Changing an antibody Fv against a YlxR domain-containing protein

Target, a YlxR domain-containing protein from Pseudobutyrivibrio: MTGKVLPLRKCVACGQMIPKDQLFRVVRVDGKVQLDLSQKAQGRGAWVCKNPQCVALAEKKKSFNRAFKTPVSEEVINSIKMELENGSR

Starting Fv, numbered sequentially along each chain: VH: QVQLVQSGAEVKKPGSSVKVSCKASGGNFDISTISWVRQAPGQGLEYLGWILPVWSYTKYNEKFKGRVTITADKSTSTAYMELSSLRSEDTAVYYCARGDLVPGPPLGLDYWGQGTMVTVSS VL: DVVMTQSPLSLPVTLGQPASISCRSSQSLLLSSGNNYLYWFQQRPGQSPRRLIYKASNRDSGVPDRFSGSGSGTDFTLKISRVEAEDVGVYYCMQSIQWPLTFGQGTKLEIK

Computed backbone of the complex, before any changes:
């Protein structure tokens, strides 16, 4: 359907503007940084492409630490990895 | 400058296995997807699968179900493809190729190895 | 699987003349981002494939400007504005929108 466009968000790894259904959202809620599968949690969000290379680059570059200006638990990246395995490419 | 150097040609009997190596240099091996593509004599290109070395994540073309195994050794920057239960129709040149390091949609296969001829003859 | 269909499969061309290769996919390769996940490769005789074009219309570094890609959705074209002797080989399109990644049958370009 022409004219219907999902909101675009910037991937923290590649820097490209991507439709939000192709991205994982990570959010800081009550001081805790966590994966937001609903994309509806209240709070500041950061986004990464739903592909292994972007997630691996975000991990290597500490992109979420940079985006939230705080240490971010490895559990955040690990939960994203689990979602990649479940969803397949 | 990225280079992919593959192991040499092999002659195999039906029912056996072959393992082809692909040594990468001049790049970020750990976070580069390494793909395997083959080409039978006089035929087109056929995609086998890929690996992301940093996580050892693999994906295989179901056409080869259970016969192909792709691995990587980060310490030597080398990927391997093993094809088992060989048949005469597996005679082909086997290529490794690297995905684009620019994050985003899947692999463009921007750098290719020189190819490894595998001949399966009875 | 996404089926990639090239035409023609054999393309004899006179040196210095233009050449055009068509690639059609069984499904749209266009995502809502505006990108088409279609790639063109050249394989010279006895050599490995070389990527020429990524995302339908972007030339790789070092690829002569006589090569251009165009199209969107399901219909794509590779053009060579003036064919040179070094352009002899087989040309393949490939889609990367859906697993497994699939190639067209190839178009053999020959000098007549």
């Amino acid at each position: 359907m022409t004219g219907k466009v999902l909101p675009l968000r910037k991937c923290v790894a590649c820097g490209q503007m991507i439709p939000k259904d192709q991205l994982f959202r990570v959010v800081r809620v009550d001081g805790k940084v966590q994966l937001d599968l609903s994309q509806k949690a209240q709070g500041r969000g950061a986004w990464v492409c739903k592909n292994p290379q972007c997630v691996a680059l975000a991990e290597k570059k500490k992109s979420f630490n940079r985006a939230f200006k705080t240490p971010v638990s490895e559990e955040v990246i690990n939960s994203i990895k689990m979602e990649l395995e479940n969803g397949s490419r | 400058q990225v280079q992919l150097v593959q192991s040499g040609a092999e002659v195999k009997k039906p029912g056996s296995s072959v393992k082809v190596s692909c040594k990468a240099s001049g790049g970020n091996f750990d976070i580069s997807t390494i793909s395997w593509v083959r080409q039978a004599p006089g035929q087109g290109l056929e995609y086998l699968g890929w690996i992301l070395p940093v996580w050892s994540y693999t994906k295989y073309n179901e056409k080869f179900k259970g016969r192909v195994t792709i691995t990587a050794d980060k310490s030597t920057s080398t990927a391997y493809m093993e094809l088992s239960s060989l048949r005469s129709e597996d005679t082909a040149v086997y290529y490794c190729a690297r995905g684009d390091l620019v994050p985003g949609p899947p692999l463009g296969l921007d750098y290719w190895g020189q190819g490894t001829m595998v001949t399966v003859s009875s | 699987d996404v089926v990639m269909t090239q035409s023609p499969l054999s393309l004899p061309v006179t040196l210095g003349q233009p050449a055009s290769i068509s690639c059609r996919s069984s499904q749209s390769l266009l995502l809502s981002s505006g990108n088409n996940y279609l790639y063109w490769f050249q394989q010279r005789p006895g050599q490995s494939p070389r990527r020429l074009i990524y995302k339908a219309s972007n030339r790789d570094s070092g690829v002569p400007d006589r090569f251009s890609g165009s199209g969107s959705g399901t219909d794509f074209t590779l053009k060579i504005s003036r064919v040179e002797a070094e352009d002899v080989g087989v040309y393949y399109c490939m889609q990367s929108i859906q697993w497994p990644l699939t190639f067209g049958q190839g178009t053999k370009l020959e000098i007549k």

Every structure and binding outcome here was predicted by computation, and nothing was measured.

1. The first design combined heavy-chain T33S in CDR-H1 with heavy-chain L107H in CDR-H3. Both original residues had only grazed target Q53. The pair ranked worse than the starting design and was dropped. No reliable binding pose emerged, so contacts could not explain the loss or assign it to either change.

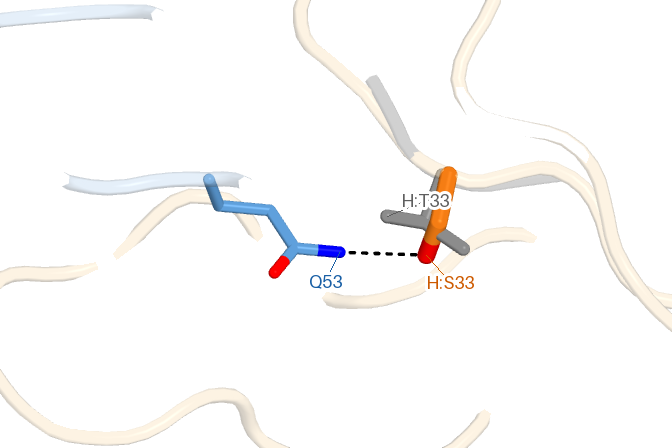
Heavy-chain T33S beside target Q53, with the old side chain gray, the new one orange and the target's residues blue. Each close-up shows one of several predicted models, with close polar atoms joined by dashes; the text goes by what most predictions agree on, which may be fewer bonds.

2. Heavy-chain G99T replaced a CDR-H3 glycine that had no consistent contact with the target. Predicted affinity rose, and the change was kept. The backbones of heavy-chain T99 and I31 now hydrogen-bonded to target Q53, while heavy-chain G104 lost its backbone bond to target N51. Threonine is less flexible than glycine and may have steadied the loop in a shape that suited Q53.

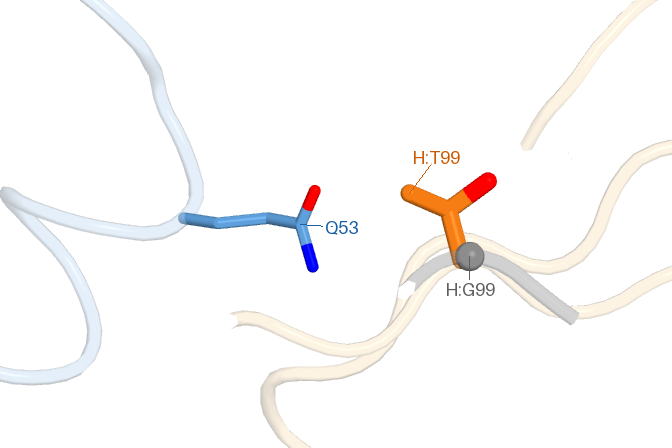
Heavy-chain G99T with target Q53.

3. Heavy-chain V54Y and W55V altered neighbors in CDR-H2. V54 had just reached target A56, whereas W55 had lain against target P52, V55, A56, K81 and L84 and hydrogen-bonded to E59. This design ranked far worse than the best design so far and was discarded. It yielded no dependable pose. Valine probably could not cover the largely nonpolar patch beneath the tryptophan, although the added tyrosine may also have interfered.

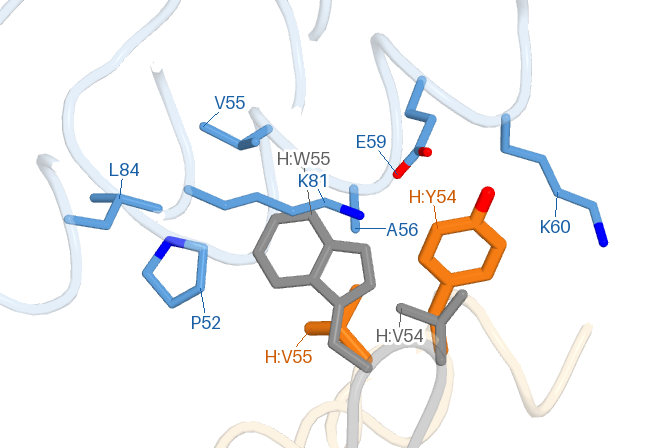
Heavy-chain V54Y and W55V with target P52, V55, A56, E59, K81 and L84.

4. Heavy-chain Y57F removed the hydroxyl from a CDR-H2 ring resting on target E85, and heavy-chain P105G replaced a CDR-H3 proline with no lasting target contact. The design ranked better, and both changes were carried forward. F57 met target P52 as well as E85, while G105 stayed free. Heavy-chain I31, L52 and L101 gained contacts with target K60, Q53 and C14, respectively, and heavy-chain W55 lost target L84. A less polar ring may have settled more easily against the target's helices, but this design alone could not separate the changes.

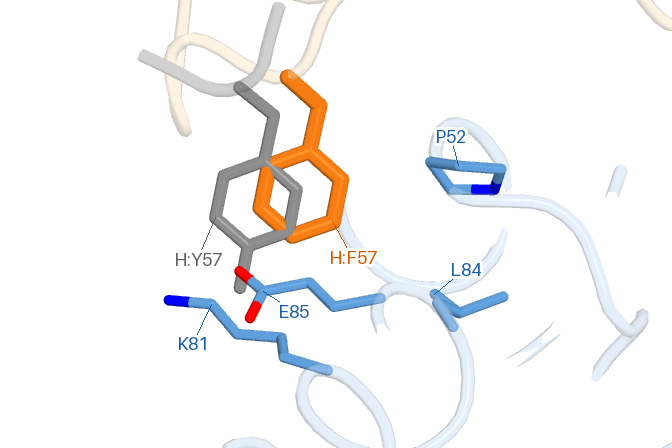
Heavy-chain Y57F with target P52, K81, L84 and E85.

5. Heavy-chain L101K put a positive charge in CDR-H3, where leucine had nestled against target C14, Q53 and C54. Predicted affinity fell sharply, so leucine stayed. Of those partners, lysine retained only C54, and heavy-chain L52 and F57 slipped from target Q53 and P52, respectively. The likely cost was placing a charged group, which prefers water, at a site suited to a hydrocarbon.

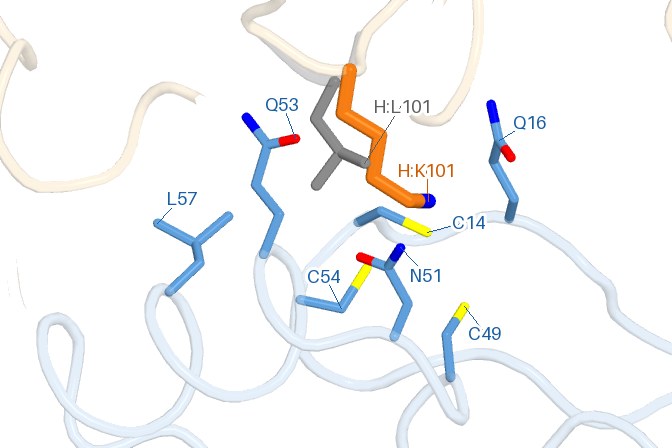
Heavy-chain L101K amid target residues including C14, Q53 and C54.

6. Heavy-chain L101V shortened the same leucine, while light-chain S32T altered a CDR-L1 serine that had brushed target V5, L6 and P19. Together they were predicted to be harmful, and neither was kept. V101 held target Q53 but lost C14 and C54, and T32 skimmed only P19. Heavy-chain I31 also lost its backbone bond to target Q53. Valine may have been too short to reach the cysteines, though the light-chain change could have contributed.

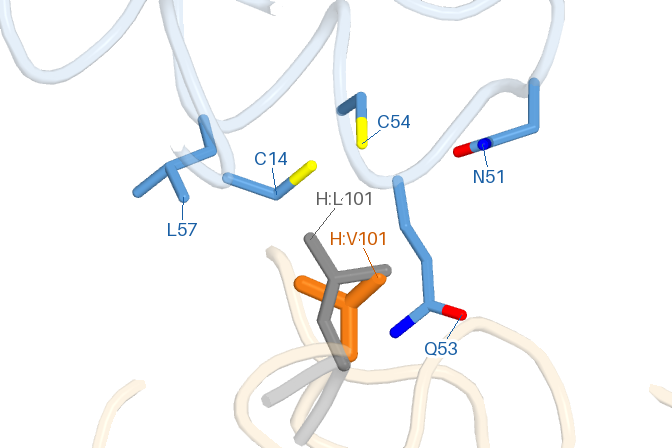
Heavy-chain L101V with target C14, N51, Q53, C54 and L57.

7. Heavy-chain T33Y introduced an aromatic ring where threonine had leaned on target Q53. The result ranked far worse than the best design so far and was set aside. With no trustworthy pose to inspect, one plausible reading is that tyrosine was too bulky for the space beside Q53.

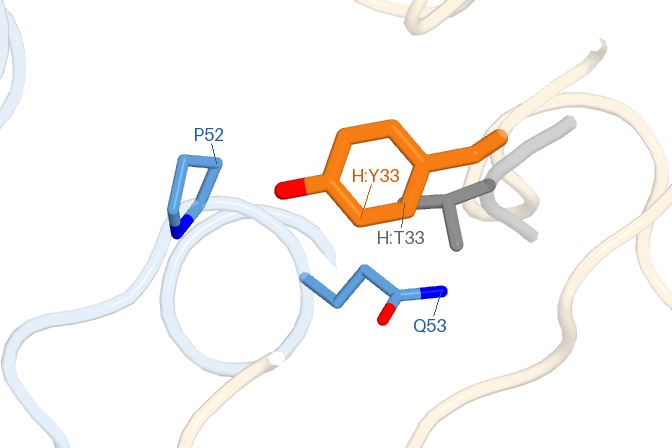
Heavy-chain T33Y near target P52 and Q53.

8. Light-chain S33D added a negative charge to CDR-L1, where serine had lightly touched target L8, M17 and P19. It was predicted to be helpful and joined the best design so far. D33 sat more firmly against target P19, light-chain S32 gained a hydrogen bond to target D21, and heavy-chain W55 recovered target L84. Some packing was lost, including that of light-chain L31 on target P19. No salt bridge appeared, so the benefit may have come from reseating the loop.

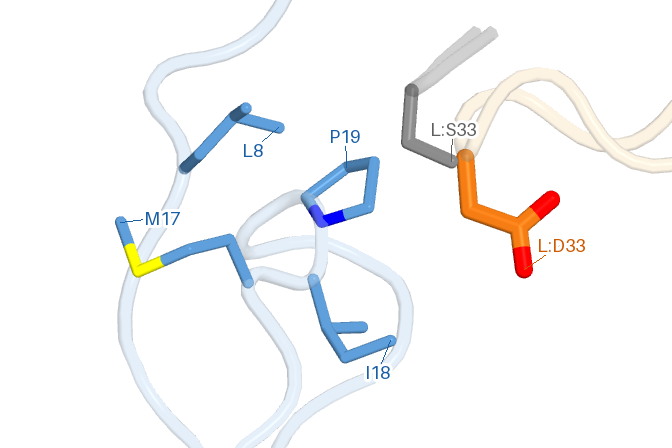
Light-chain S33D with target L8, M17, I18 and P19.

9. Heavy-chain G105P restored the original proline in place of a glycine that had made no regular target contact. Predicted affinity was essentially unchanged, and glycine remained. Proline only grazed target I18, while light-chain D33 picked up target Q22. The indifference of this position suggested that heavy-chain Y57F had supplied the gain in design 4.

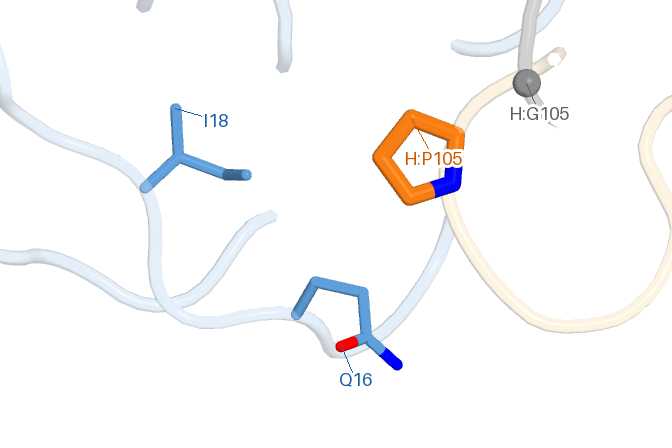
Heavy-chain G105P near target Q16 and I18.

10. Heavy-chain K59I and D100S each removed a charge. K59, in CDR-H2, had hydrogen-bonded to the backbone of target G87, S88 and R89, while D100, in CDR-H3, had faint contact with target Q53. A large fall in predicted affinity ruled the pair out. I59 merely brushed S88, S100 remained marginal, and heavy-chain I31 lost its bond to target Q53. Isoleucine's side chain cannot donate hydrogen bonds, so release of the target's C-terminal tail was a likely cause, though it was not tested alone.

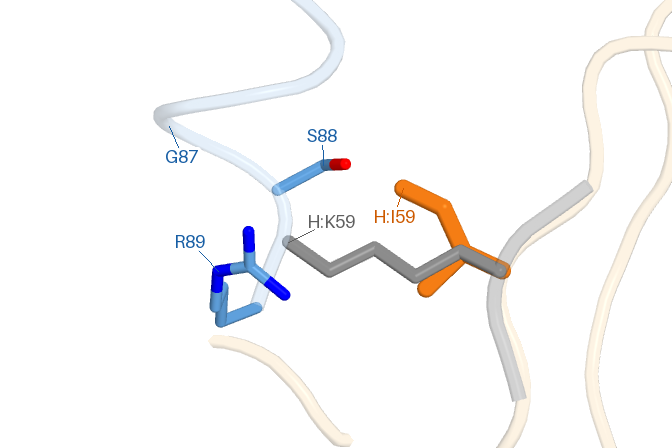
Heavy-chain K59I with target G87, S88 and R89.

11. Light-chain I97D placed an acid in CDR-L3, where isoleucine had scarcely reached target R89. The change was predicted to be harmless but offered no clear gain, and it was not adopted. D97 bonded to R89 through its backbone, without forming a salt bridge, and light-chain L31 lost contact with target Q22. These small differences may have canceled out.

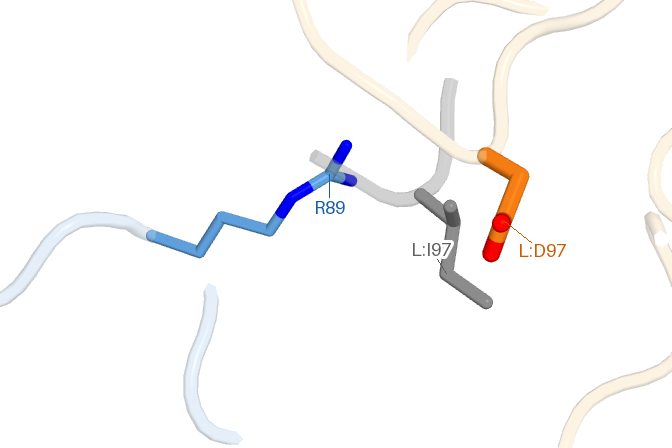
Light-chain I97D beside target R89.

12. Heavy-chain T33I exchanged the threonine lying against target Q53 for another beta-branched residue. This ranked better and became the best design so far. Isoleucine rested on the same glutamine, and no contacts changed elsewhere to explain the gain. A slightly larger, nonpolar side chain may have filled the space more snugly without the bulk of tyrosine.

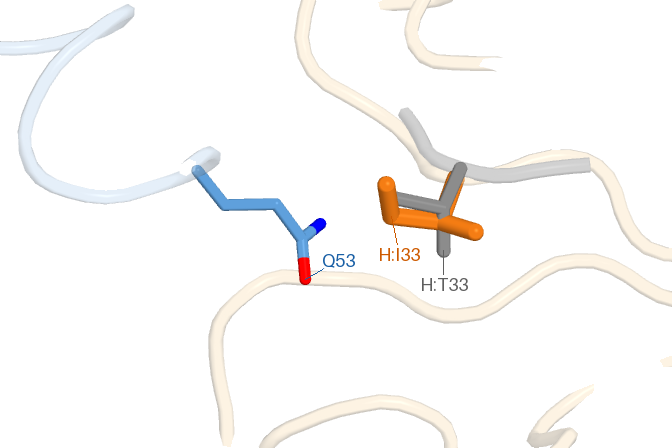
Heavy-chain T33I with target Q53.

13. Heavy-chain N28D in CDR-H1 was paired with light-chain W99L in CDR-L3. The asparagine had made glancing contact with target K60, and the tryptophan had no stable partner on the target. Predicted affinity rose, and both were retained. D28 formed a salt bridge with target K60, while L99 made a backbone-to-backbone hydrogen bond with target S88 and lay against R89. Heavy-chain W50, F57 and K59 added packing on target P52, L84 and E85, respectively. Charge pairing, more room for the target's tail, or both could have accounted for the rise.

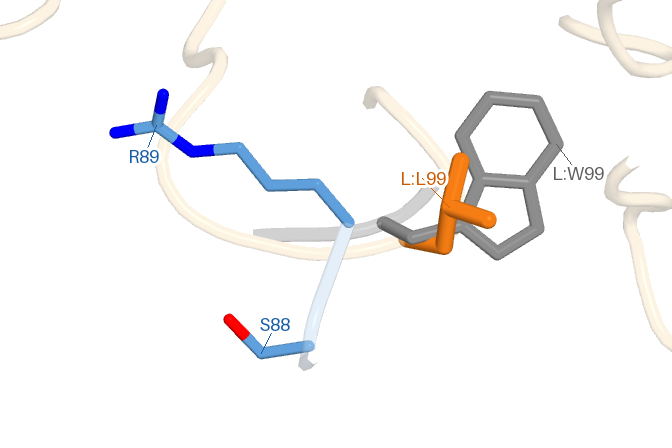
Light-chain W99L with target S88 and R89.

14. Heavy-chain D28Q neutralized the partner of target K60, and heavy-chain W50I removed a CDR-H2 ring that had touched target P52 and R89. The design ranked worse and went no further. Q28 offered K60 a hydrogen bond in place of the salt bridge, I50 made no persistent contact, and heavy-chain I31 came away from target A56 and L57. Either the lost charge or the lost aromatic surface might have been responsible.

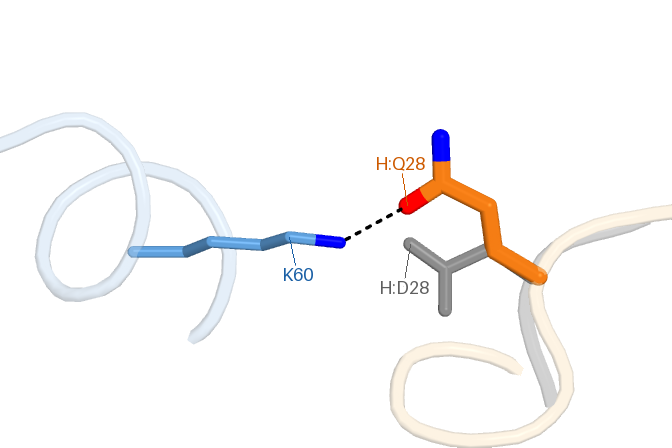
Heavy-chain D28Q beside target K60.

15. Heavy-chain W55F came with light-chain L99F. The tryptophan had covered target P52, V55, A56, K81 and L84 and bonded to E59, and the leucine had held target S88 and R89. The combination was predicted to be very harmful and was rejected. F99 preserved the leucine's contacts, but F55 lost P52, L84 and the hydrogen bond. That pointed toward position 55 without isolating it, since phenylalanine is smaller than tryptophan and lacks its ring NH.

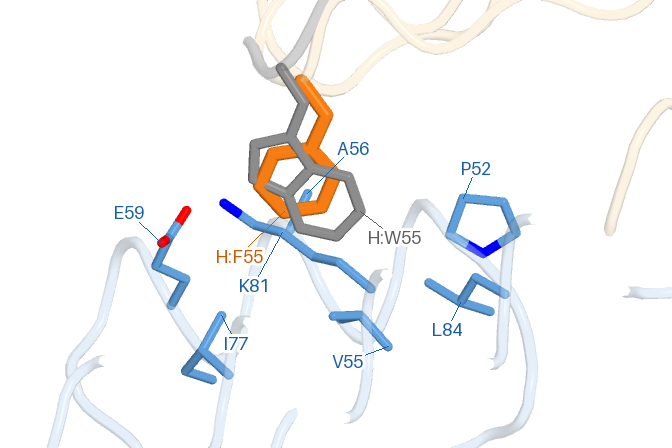
Heavy-chain W55F with target P52, V55, A56, E59, K81 and L84.

16. Heavy-chain L52Q replaced a CDR-H2 leucine resting on target P52, and light-chain D33Y replaced the aspartate next to target P19 and Q22. Predicted affinity fell steeply, leaving the best design so far in place. Heavy-chain Q52 still touched target P52 and even bonded to its backbone, while light-chain Y33 moved to target L6. Heavy-chain I31 lost its bond to target Q53, and heavy-chain W50 and F57 parted from target P52 and L84, respectively. One or both changes probably shifted the pose at a cost that new bonds could not repay.

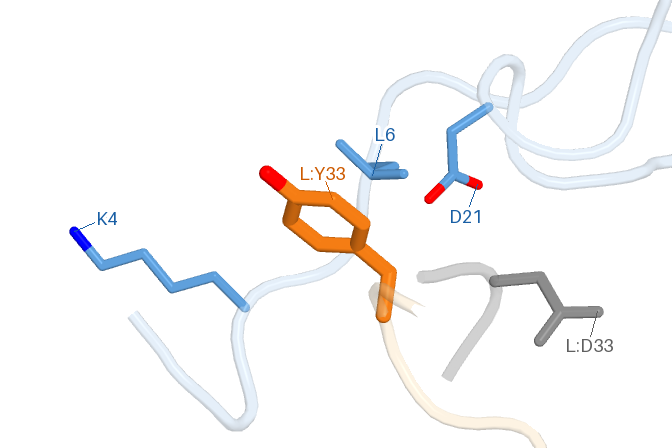
Light-chain D33Y with target K4, L6 and D21, the old binder overlaid on the new pose.

17. Heavy-chain I31T in CDR-H1 accompanied light-chain S96W in CDR-L3. I31 had contacted target A56 and L57 and made a backbone bond to Q53, while the backbone of S96 had bonded to target R89. The design ranked about the same and was not taken forward. Both bonds survived, as backbone bonds often can when side chains change. T31 gave up the nonpolar packing, perhaps offset by heavy-chain L101 reaching target L57 and heavy-chain G104 bonding to target Q16.

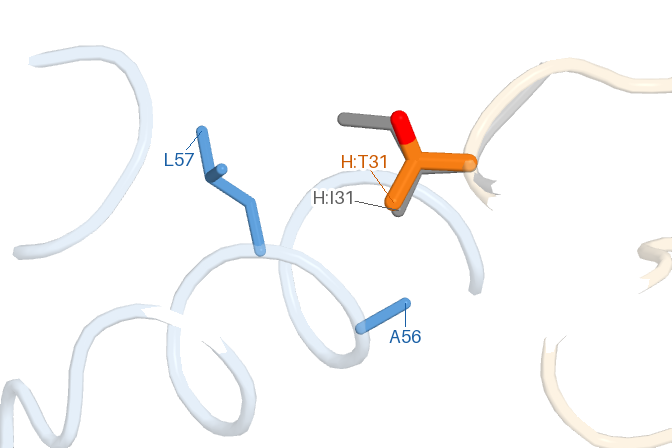
Heavy-chain I31T with target A56 and L57.

18. Heavy-chain D28Y replaced the aspartate paired with target K60, and heavy-chain T99S trimmed the threonine whose backbone bonded to target Q53. This design ranked far worse, and neither change was kept. Y28 found no steady partner, while S99 maintained the backbone bond. Heavy-chain W50, F57 and K59 lost the packing gained in design 13. The broken salt bridge was a likely contributor, but serine may also have loosened CDR-H3.

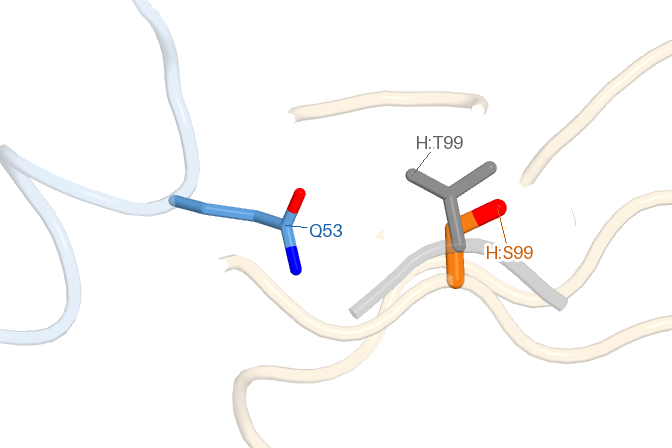
Heavy-chain T99S beside target Q53.

Design 13 was the best overall and ranked far better than the start. It carried heavy-chain N28D, T33I, Y57F, G99T and P105G, along with light-chain S33D and W99L.

Final Fv: VH: QVQLVQSGAEVKKPGSSVKVSCKASGGDFDISIISWVRQAPGQGLEYLGWILPVWSFTKYNEKFKGRVTITADKSTSTAYMELSSLRSEDTAVYYCARTDLVPGGPLGLDYWGQGTMVTVSS VL: DVVMTQSPLSLPVTLGQPASISCRSSQSLLLSDGNNYLYWFQQRPGQSPRRLIYKASNRDSGVPDRFSGSGSGTDFTLKISRVEAEDVGVYYCMQSIQLPLTFGQGTKLEIK

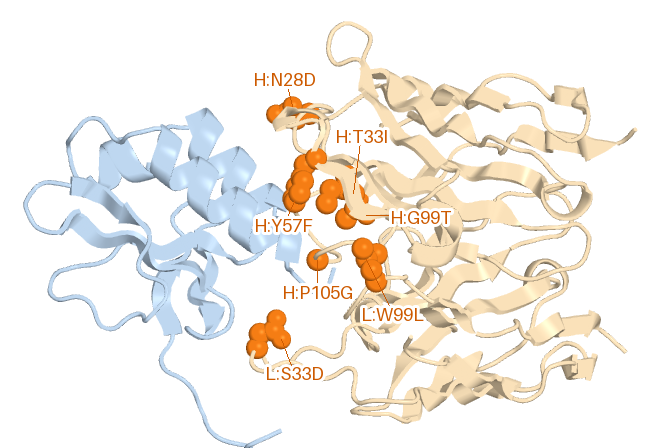
The whole final complex, with the target pale blue, the binder pale orange and side chains that differ from the start as orange spheres.

The predictions favored a binder centered on the target helix running from P52 to K60. Around target Q53, that meant backbone hydrogen bonds from heavy-chain positions 31 and 99, with threonine preferred to glycine at 99, and medium-sized nonpolar side chains at heavy-chain 33 and 101. Beside target P52 and the helix bearing L84 and E85, it meant a hydrophobic face of heavy-chain W50, L52, W55 and F57, with W55 also bonding to target E59. At the edges, the better-ranked designs had heavy-chain D28 facing target K60, light-chain D33 against target P19, and heavy-chain K59 and light-chain L99 holding the target's tail.

Heavy-chain 31 and 105 and light-chain 96 and 97 appeared tolerant of the side chains tried. The clearest things to avoid were tyrosine at heavy-chain 33 and lysine at heavy-chain 101. On the less certain evidence of paired changes, the predictions also disfavored shrinking heavy-chain W50, W55 or L101, removing the charge from heavy-chain D28 or K59, and combining a polar heavy-chain 52 with a bulky light-chain 33.